The target is a DUF402 domain-containing protein from the Terrabacteria group, or possibly one domain of it.

Target sequence: MNDLHVTIPLGGYTIAYYWLDRPYNLYFWRDQAGNYLASYFNIVKNTKFEDNMVIFEDLIIDVLALPNGEYFILDEDELPEPFETFEKGYAKGALETLLSSMDDVLTQTIAESESIYNHKRFIPLLEKG

Starting binder: MYIVKIQFFIIIIKSPDGVYIFLMANFEIYDENGKLLYRGSSNEISVESDDTLLLRFVDEKGRRMVLRARRLSDGSFRKLELYEEQ

Predicted complex (target, then binder):
């Protein structure tokens, strides 16, 4: 099955991106020294931000992207019906949207996260060790 | 000694109206035998020194608590104190 696993070492951290207008979210992982480890996209719908909470529907399909540009589409075998008809085709359309823009999204996210990383008061704790 | 494992999350919410950024941590406290004693979350994190941080949280009894922890070289933390803040 899919034995691809990314283990976040102790001291590593997660930067979680939620877009209210995109059919995916992103978990972006760095180690204690700030090195980029991997990106994990979840295909979702109906992302909302209400009462300081993020709410969305998980559509099973995920994409793991590695720093070398390789990516893997995960959990397709867990779908309750053929991918073409799952969620009346919405899930497949969402994945196509992600894949067509993924390089740009990752480039922008890496740059933004480095700025946020440098501005957080915990950066010295996360980098020293 | 008691060990604390901390997972830090920087949460970024992109909306048409703007960008929201939150910092939080999930933590687990283990005793000297490796037994899990407590699992909690904090959205109020401060740095006391180069290697020491404070996690403020509300426990299941509604008490405002402070976990003071020192960073170890392997990325985990040593519990220094756990006390109720007045």
């Amino acid at each position: 099955m899919n034995d691809l696993h990314v283990t976040i070492p102790l001291g590593g951290y997660t930067i979680a991106y939620y877009w209210l207008d995109r059919p995916y979210n992103l978990y972006f992982w760095r180690d204690q020294a700030g090195n980029y480890l991997a990106s994990y996209f979840n295909i979702v719908k109906n992302t909302k931000f209400e009462d300081n909470m993020v709410i969305f529907e998980d559509l099973i399909i995920d994409v793991l992207a590695l720093p070398n540009g390789e990516y893997f589409i995960l959990d397709e075998d867990e779908l309750p019906e053929p991918f073409e008809t799952f969620e009346k085709g919405y899930a497949k359309g969402a994945l196509e949207t992600l894949l067509s823009s993924m390089d740009d999204v990752l480039t922008q996210t890496i740059a933004e996260s480095e700025s946020i990383y440098n501005h957080k008061r915990f950066i010295p704790l996360l980098e020293k060790g | 000694m008691y060990i604390v494992k901390i997972q830090f999350f920087i949460i970024i919410i992109k909306s048409p109206d703007g960008v929201y950024i939150f910092l939080m941590a999930n933590f687990e406290i283990y005793d000297e035998n490796g037994k899990l004693l407590y699992r909690g979350s904090s959205n109020e994190i401060s740095v006391e020194s180069d290697d020491t941080l404070l996690l403020r949280f509300v426990d299941e009894k509604g008490r405002r608590m402070v976990l003071r922890a020192r960073r170890l070289s392997d990325g985990s933390f040593r519990k220094l104190e756990l006390y109720e803040e007045q």

All structures and binding outcomes here were predicted by computer, not measured.

The first design put Y2I, I10L, I13G and R71P into the starting binder, which served as the reference, the best design so far. Modeling suggested that it lost affinity. Binder position 10 kept its backbone hydrogen bonds to target T14 and A16 but stopped packing against Y13 and I15. Glycine at 13 gave up most of isoleucine's contact with target Y18, F49 and V54, proline lost arginine's hold on target L125 and K128, and the binder shifted. Any of these losses could have mattered.

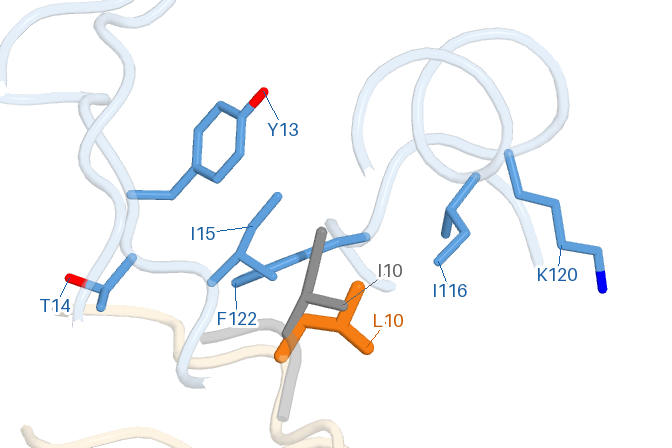
I10L beside target Y13, T14 and I15, with the old side chain gray, the new one orange and target residues blue. Each close-up shows one of several predicted models, with close polar atoms joined by dashes; the text counts only contacts that most of the models share.

The next design combined F8P and F22I, and its predicted binding fell below the reference. Proline at binder position 8 touched target Y13, F122 and L126, but the backbone hydrogen bond to T14 disappeared. Proline has no amide hydrogen to donate, so it probably suited this pairing of strands poorly. Binder I22 still met target F49.

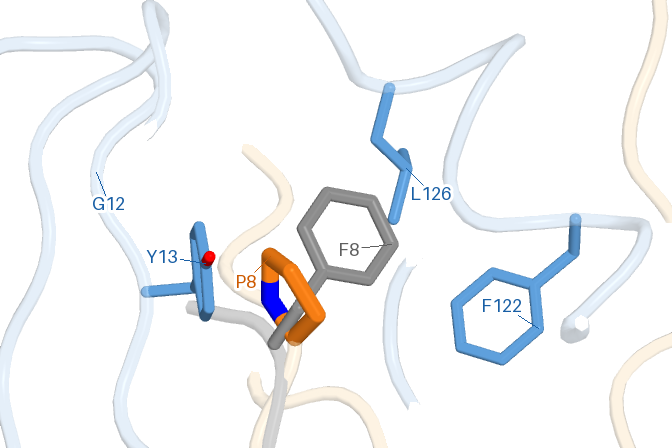
F8P with target G12, Y13, F122 and L126.

With I11L, L23F, R71F and D74Y, modeled binding moved sharply downward. The binder's L11 and F23 kept their respective target partners, Y18 and F122. Phenylalanine at 71, however, could not replace arginine's hydrogen bonds to the backbone of target L125 and K128, and neither it nor binder Y74 made steady contact. The binder also shifted in its site.

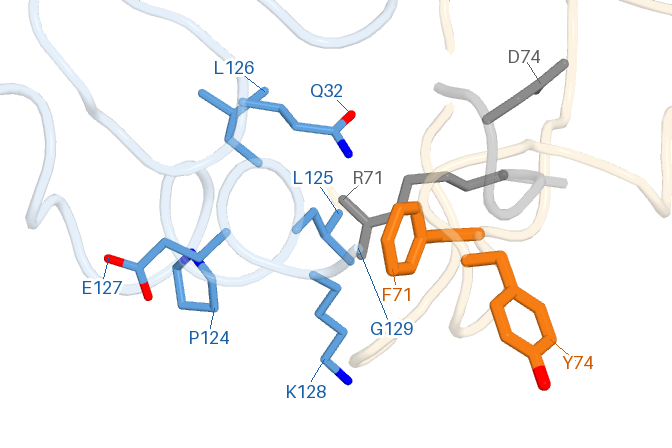
R71F and D74Y with target Q32, L125 and K128.

Introducing F8M, K14D, F22L and R71K brought a decline in predicted binding. Aspartate at binder position 14 gave up the salt bridge to target E112 and the packing against Y17, plausibly a costly trade near an acidic residue. Binder L22 only grazed target F49. The other mutations preserved more: binder M8 kept its backbone bond to target T14, and K71 still hydrogen-bonded to the target backbone.

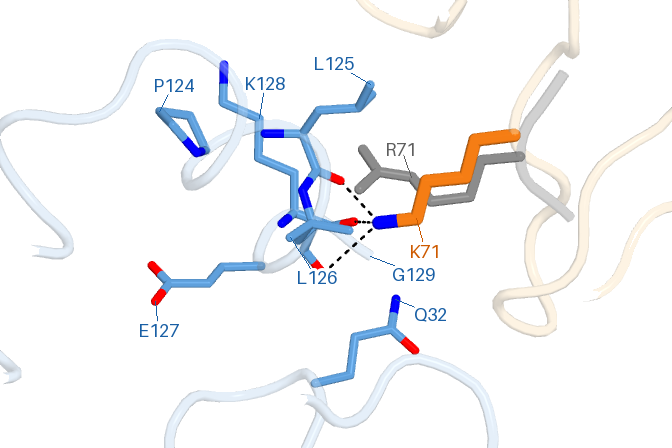
R71K with target L125, L126 and K128.

For K5R, I13V, S73L and D74P, the predicted direction was downward. Valine at binder position 13, one carbon smaller than isoleucine, reached target F49 but no longer Y18 or V54. Binder R5 also lost lysine's contact with target L10. Thinner packing may explain the result, since the loop positions 73 and 74 had little contact to lose.

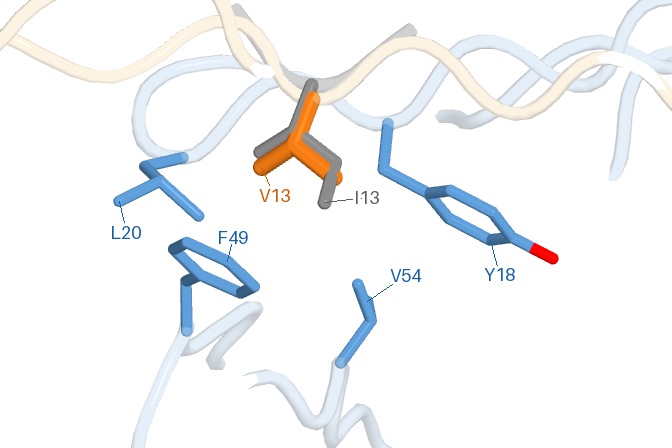
I13V with target Y18, F49 and V54.

Modeling suggested that the binder retained its affinity with F9L and Y20F. Its L9 still lay against target T14, and its F20 against target F49. Neither the ring at 9 nor the hydroxyl at 20 appeared essential, but the reference stayed unchanged.

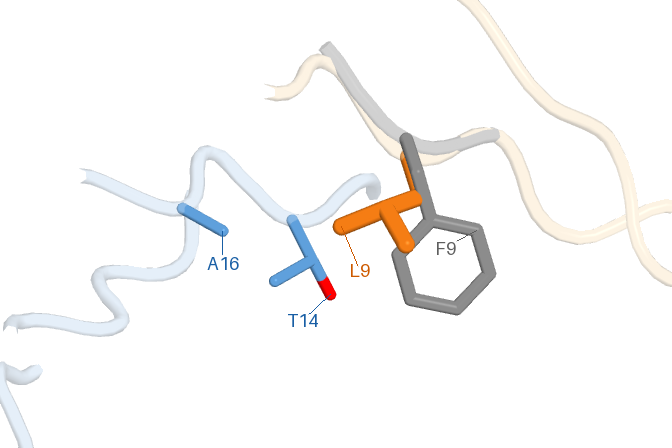
F9L with target T14 and A16.

The design carrying I10L, I12G, S49G and R71N showed a large predicted loss against the reference. It could not be placed reliably on the target, so its contacts were unknown. In the reference, binder I12 rested against target Y17 and I116 while its backbone paired with A16 and Y18. Glycine would remove that packing and could loosen the strand, though the other mutations may have contributed.

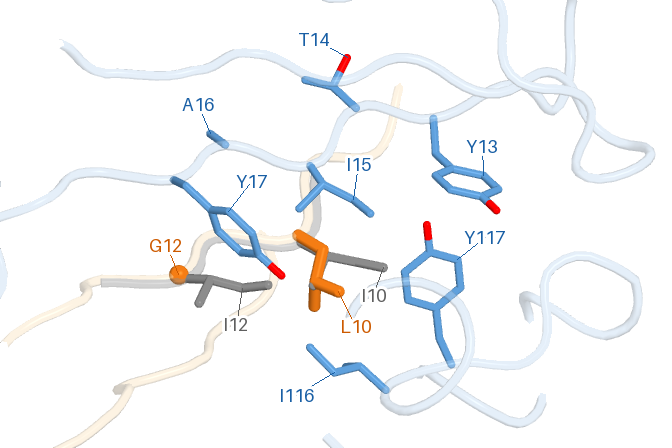
I10L and I12G with target Y13, I15, Y17 and I116.

According to the model, F9Y and I12K sent binding steeply downward. Binder Y9 still touched target T14. Lysine at 12 kept the backbone bonds and even gained a salt bridge to target E112, but lost contact with I116. As with glycine, the likely problem was taking a branched hydrophobic side chain out of a nonpolar patch, which an extra charge pair apparently could not offset.

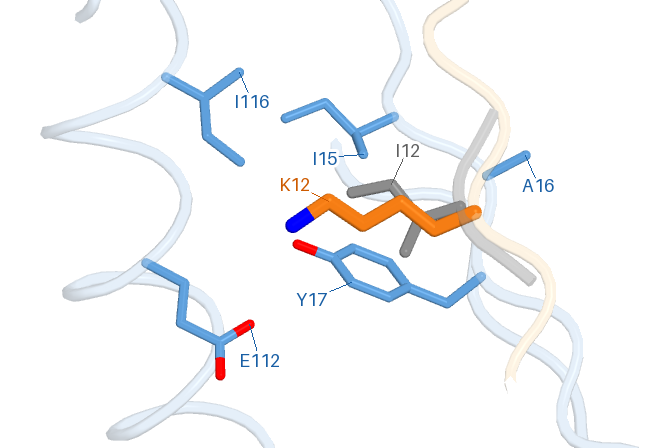
I12K with target Y17, E112 and I116.

Introducing I6V, S15A, V47A and D74N gave an improvement in predicted binding. Binder V6 made no steady contact, A15 stayed against target L20, and N74 skimmed target L10 and Q32 much as aspartate had. Binder A47 kept target L125 but let go of F122. These contacts did not explain the gain. The design became the reference, with all four mutations carried forward.

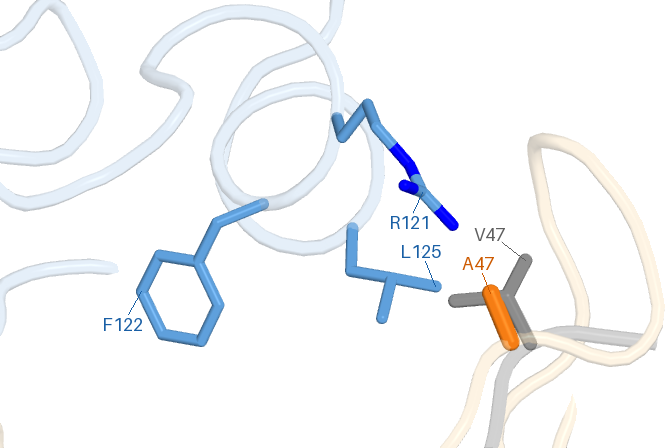
V47A with target R121, F122 and L125.

For I13W and R71N, the prediction pointed far below the new reference, and no dependable binding position emerged. Tryptophan may have been too bulky for the spot where binder I13 met target Y18, F49 and V54. The shorter asparagine might also have missed the target backbone at P124 and E127, which binder R71 reached in this reference.

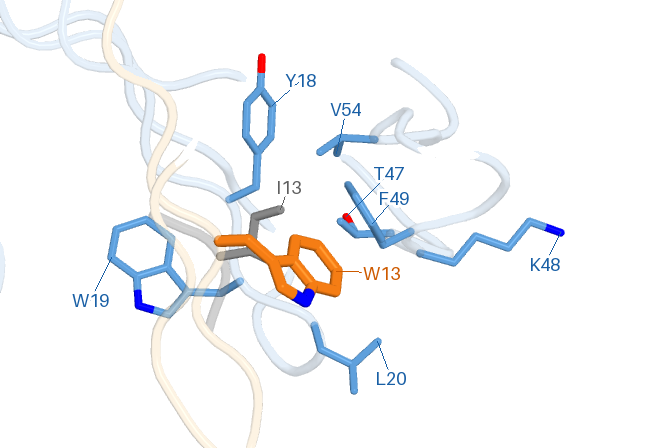
I13W with target Y18, F49 and V54.

Modeling suggested that F8N, I13Y, K14R and L23F cost the binder much of its affinity. Again, the complex was too uncertain to read. The design shared a large aromatic at binder position 13 with the previous one, consistent with crowding there, but it also replaced the phenylalanine that packed against target L126 and the lysine paired with target E112.

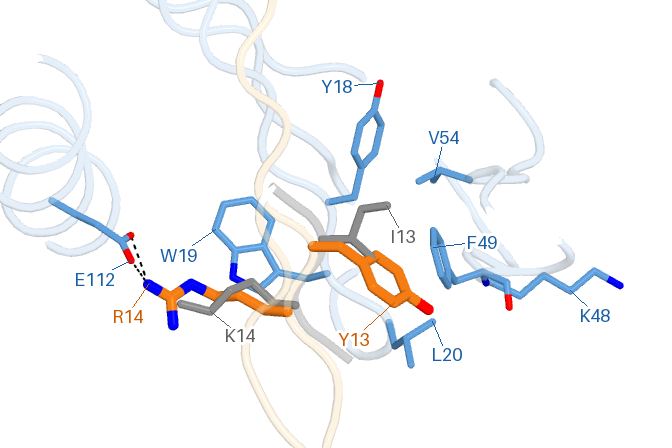
K14R and I13Y with target Y18, W19, F49 and E112.

The L23W and L53Y design was predicted to bind less well than the reference. Binder W23 spread from target F122 onto Y117 and L125, and binder Y53 traded packing on L125 for packing and a hydrogen bond with F122. Meanwhile, the binder's F8 lost target L126 and its A47 lost L125. The larger rings may have displaced useful contacts as they made their own.

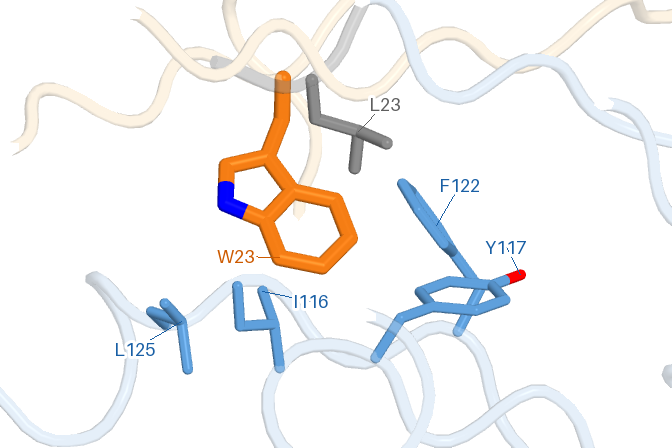
L23W with target Y117, F122 and L125.

After F8W, I13M, D50G and S73Q, modeled binding moved downward. Tryptophan at binder position 8 added contact with target Y13, while methionine at 13 kept target F49 and V54 but lost Y18. Binder Y20 also came away from F49. Methionine's flexible chain perhaps filled this patch less well than isoleucine, although no design changed position 13 alone.

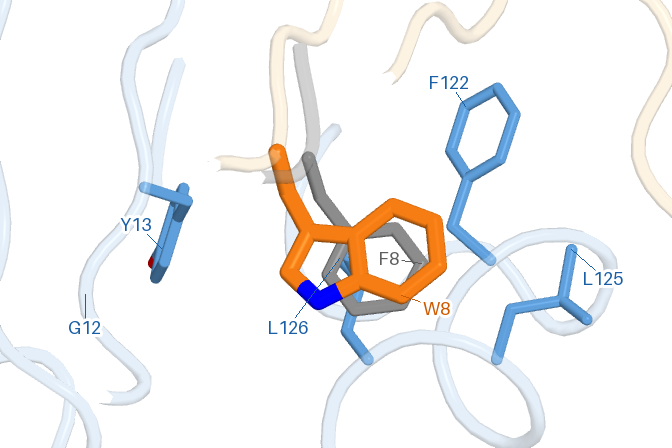
F8W with target Y13, F122 and L126.

Introducing F9T and G75L produced a drop in predicted binding. Binder T9 stayed on target T14, and L75 made firmer contact with target L10 than glycine had. Elsewhere, binder I12 gained target I15, but I10 lost target Y117 and A47 lost target L125. The contacts pointed to no clear cause.

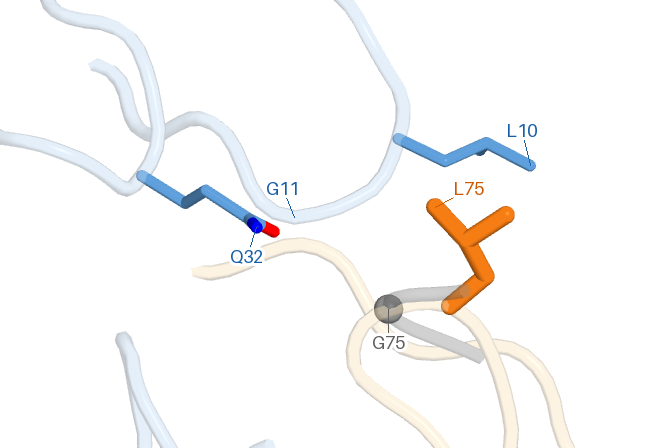
G75L with target L10, G11 and Q32.

For Q7H and I21K, the predicted direction was upward. Glutamine at binder position 7 had made no steady contact, whereas histidine packed against target I8 and Y13 and hydrogen-bonded to T14 and the backbone of G12. A ring with polar nitrogens can do both jobs, making it a plausible source of the gain. Still, it arrived together with K21, which gave up contact with target I116, and the binder shifted. Both mutations entered the reference.

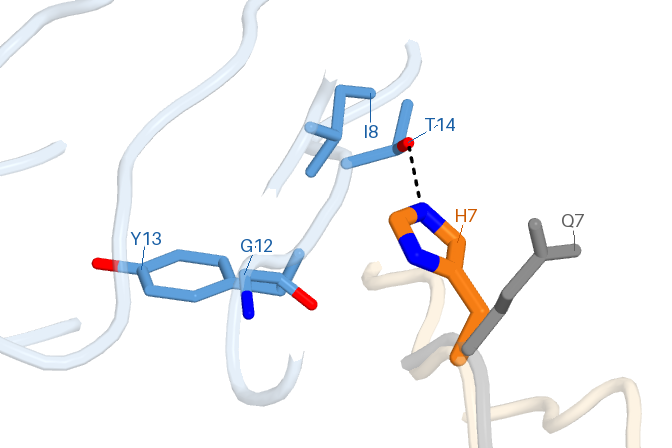
Q7H with target I8, G12, Y13 and T14.

Modeling suggested that the binder lost affinity upon F8Q, F9Q, I10V and A15S. Its Q8 exchanged packing against target F122 for hydrogen bonds to Y117 and the F122 backbone. Binder V10 left target Y13 and I15 for I116 and P124, while Q9 and S15 kept their earlier partners. The new polar bonds may not have repaid the lost hydrophobic packing.

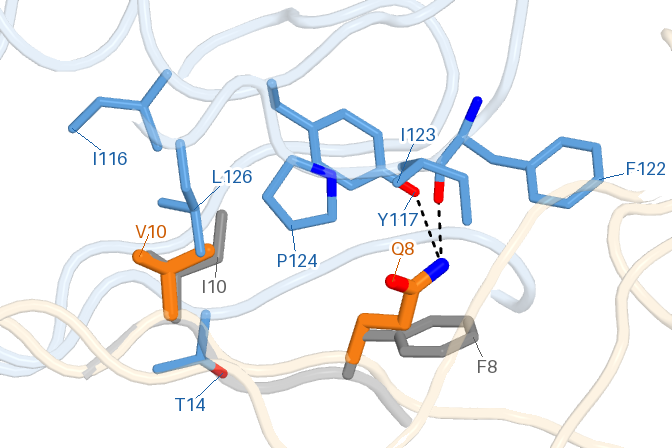
I10V and F8Q with target I116, Y117, F122 and P124.

The best design overall carried I6V, Q7H, S15A, I21K, V47A and D74N. It was predicted to bind far better than the starting binder, with a confidently modeled interface.

Final binder: MYIVKVHFFIIIIKAPDGVYKFLMANFEIYDENGKLLYRGSSNEISAESDDTLLLRFVDEKGRRMVLRARRLSNGSFRKLELYEEQ

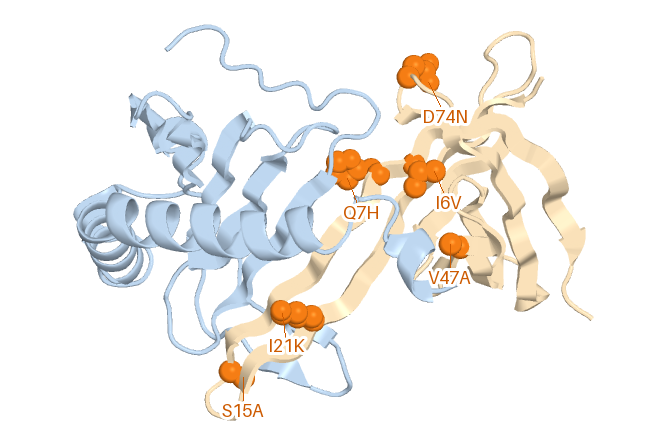
The final complex, with the target pale blue, the binder pale orange and side chains that differ from the start as orange spheres.

For this target, the predictions favored a binder strand whose backbone at positions 8, 10, 12 and 14 paired with target T14, A16, Y18 and L20. They favored isoleucine at binder positions 10 and 12, against target Y13, I15 and Y17, and at 13, against target Y18, F49 and V54. The best design also had histidine at 7 beside target G12 to T14, phenylalanine at 8 against target F122, lysine at 14 for target E112, and aromatics at 20 and 22 against target F49. Leucine at 9 and phenylalanine at 20 were tolerated together.

The predictions disfavored designs with proline at binder position 8, glycine or lysine at 12, a smaller, larger or unbranched residue at 13, aspartate at 14, or an aromatic at 23. Every design that replaced binder R71 also fared worse, although it made no steady contact in the final complex. Because mutations always came in groups, these preferences remain inferences. On the whole, the models favored an intact strand pairing with well-fitted hydrophobic side chains over added bulk.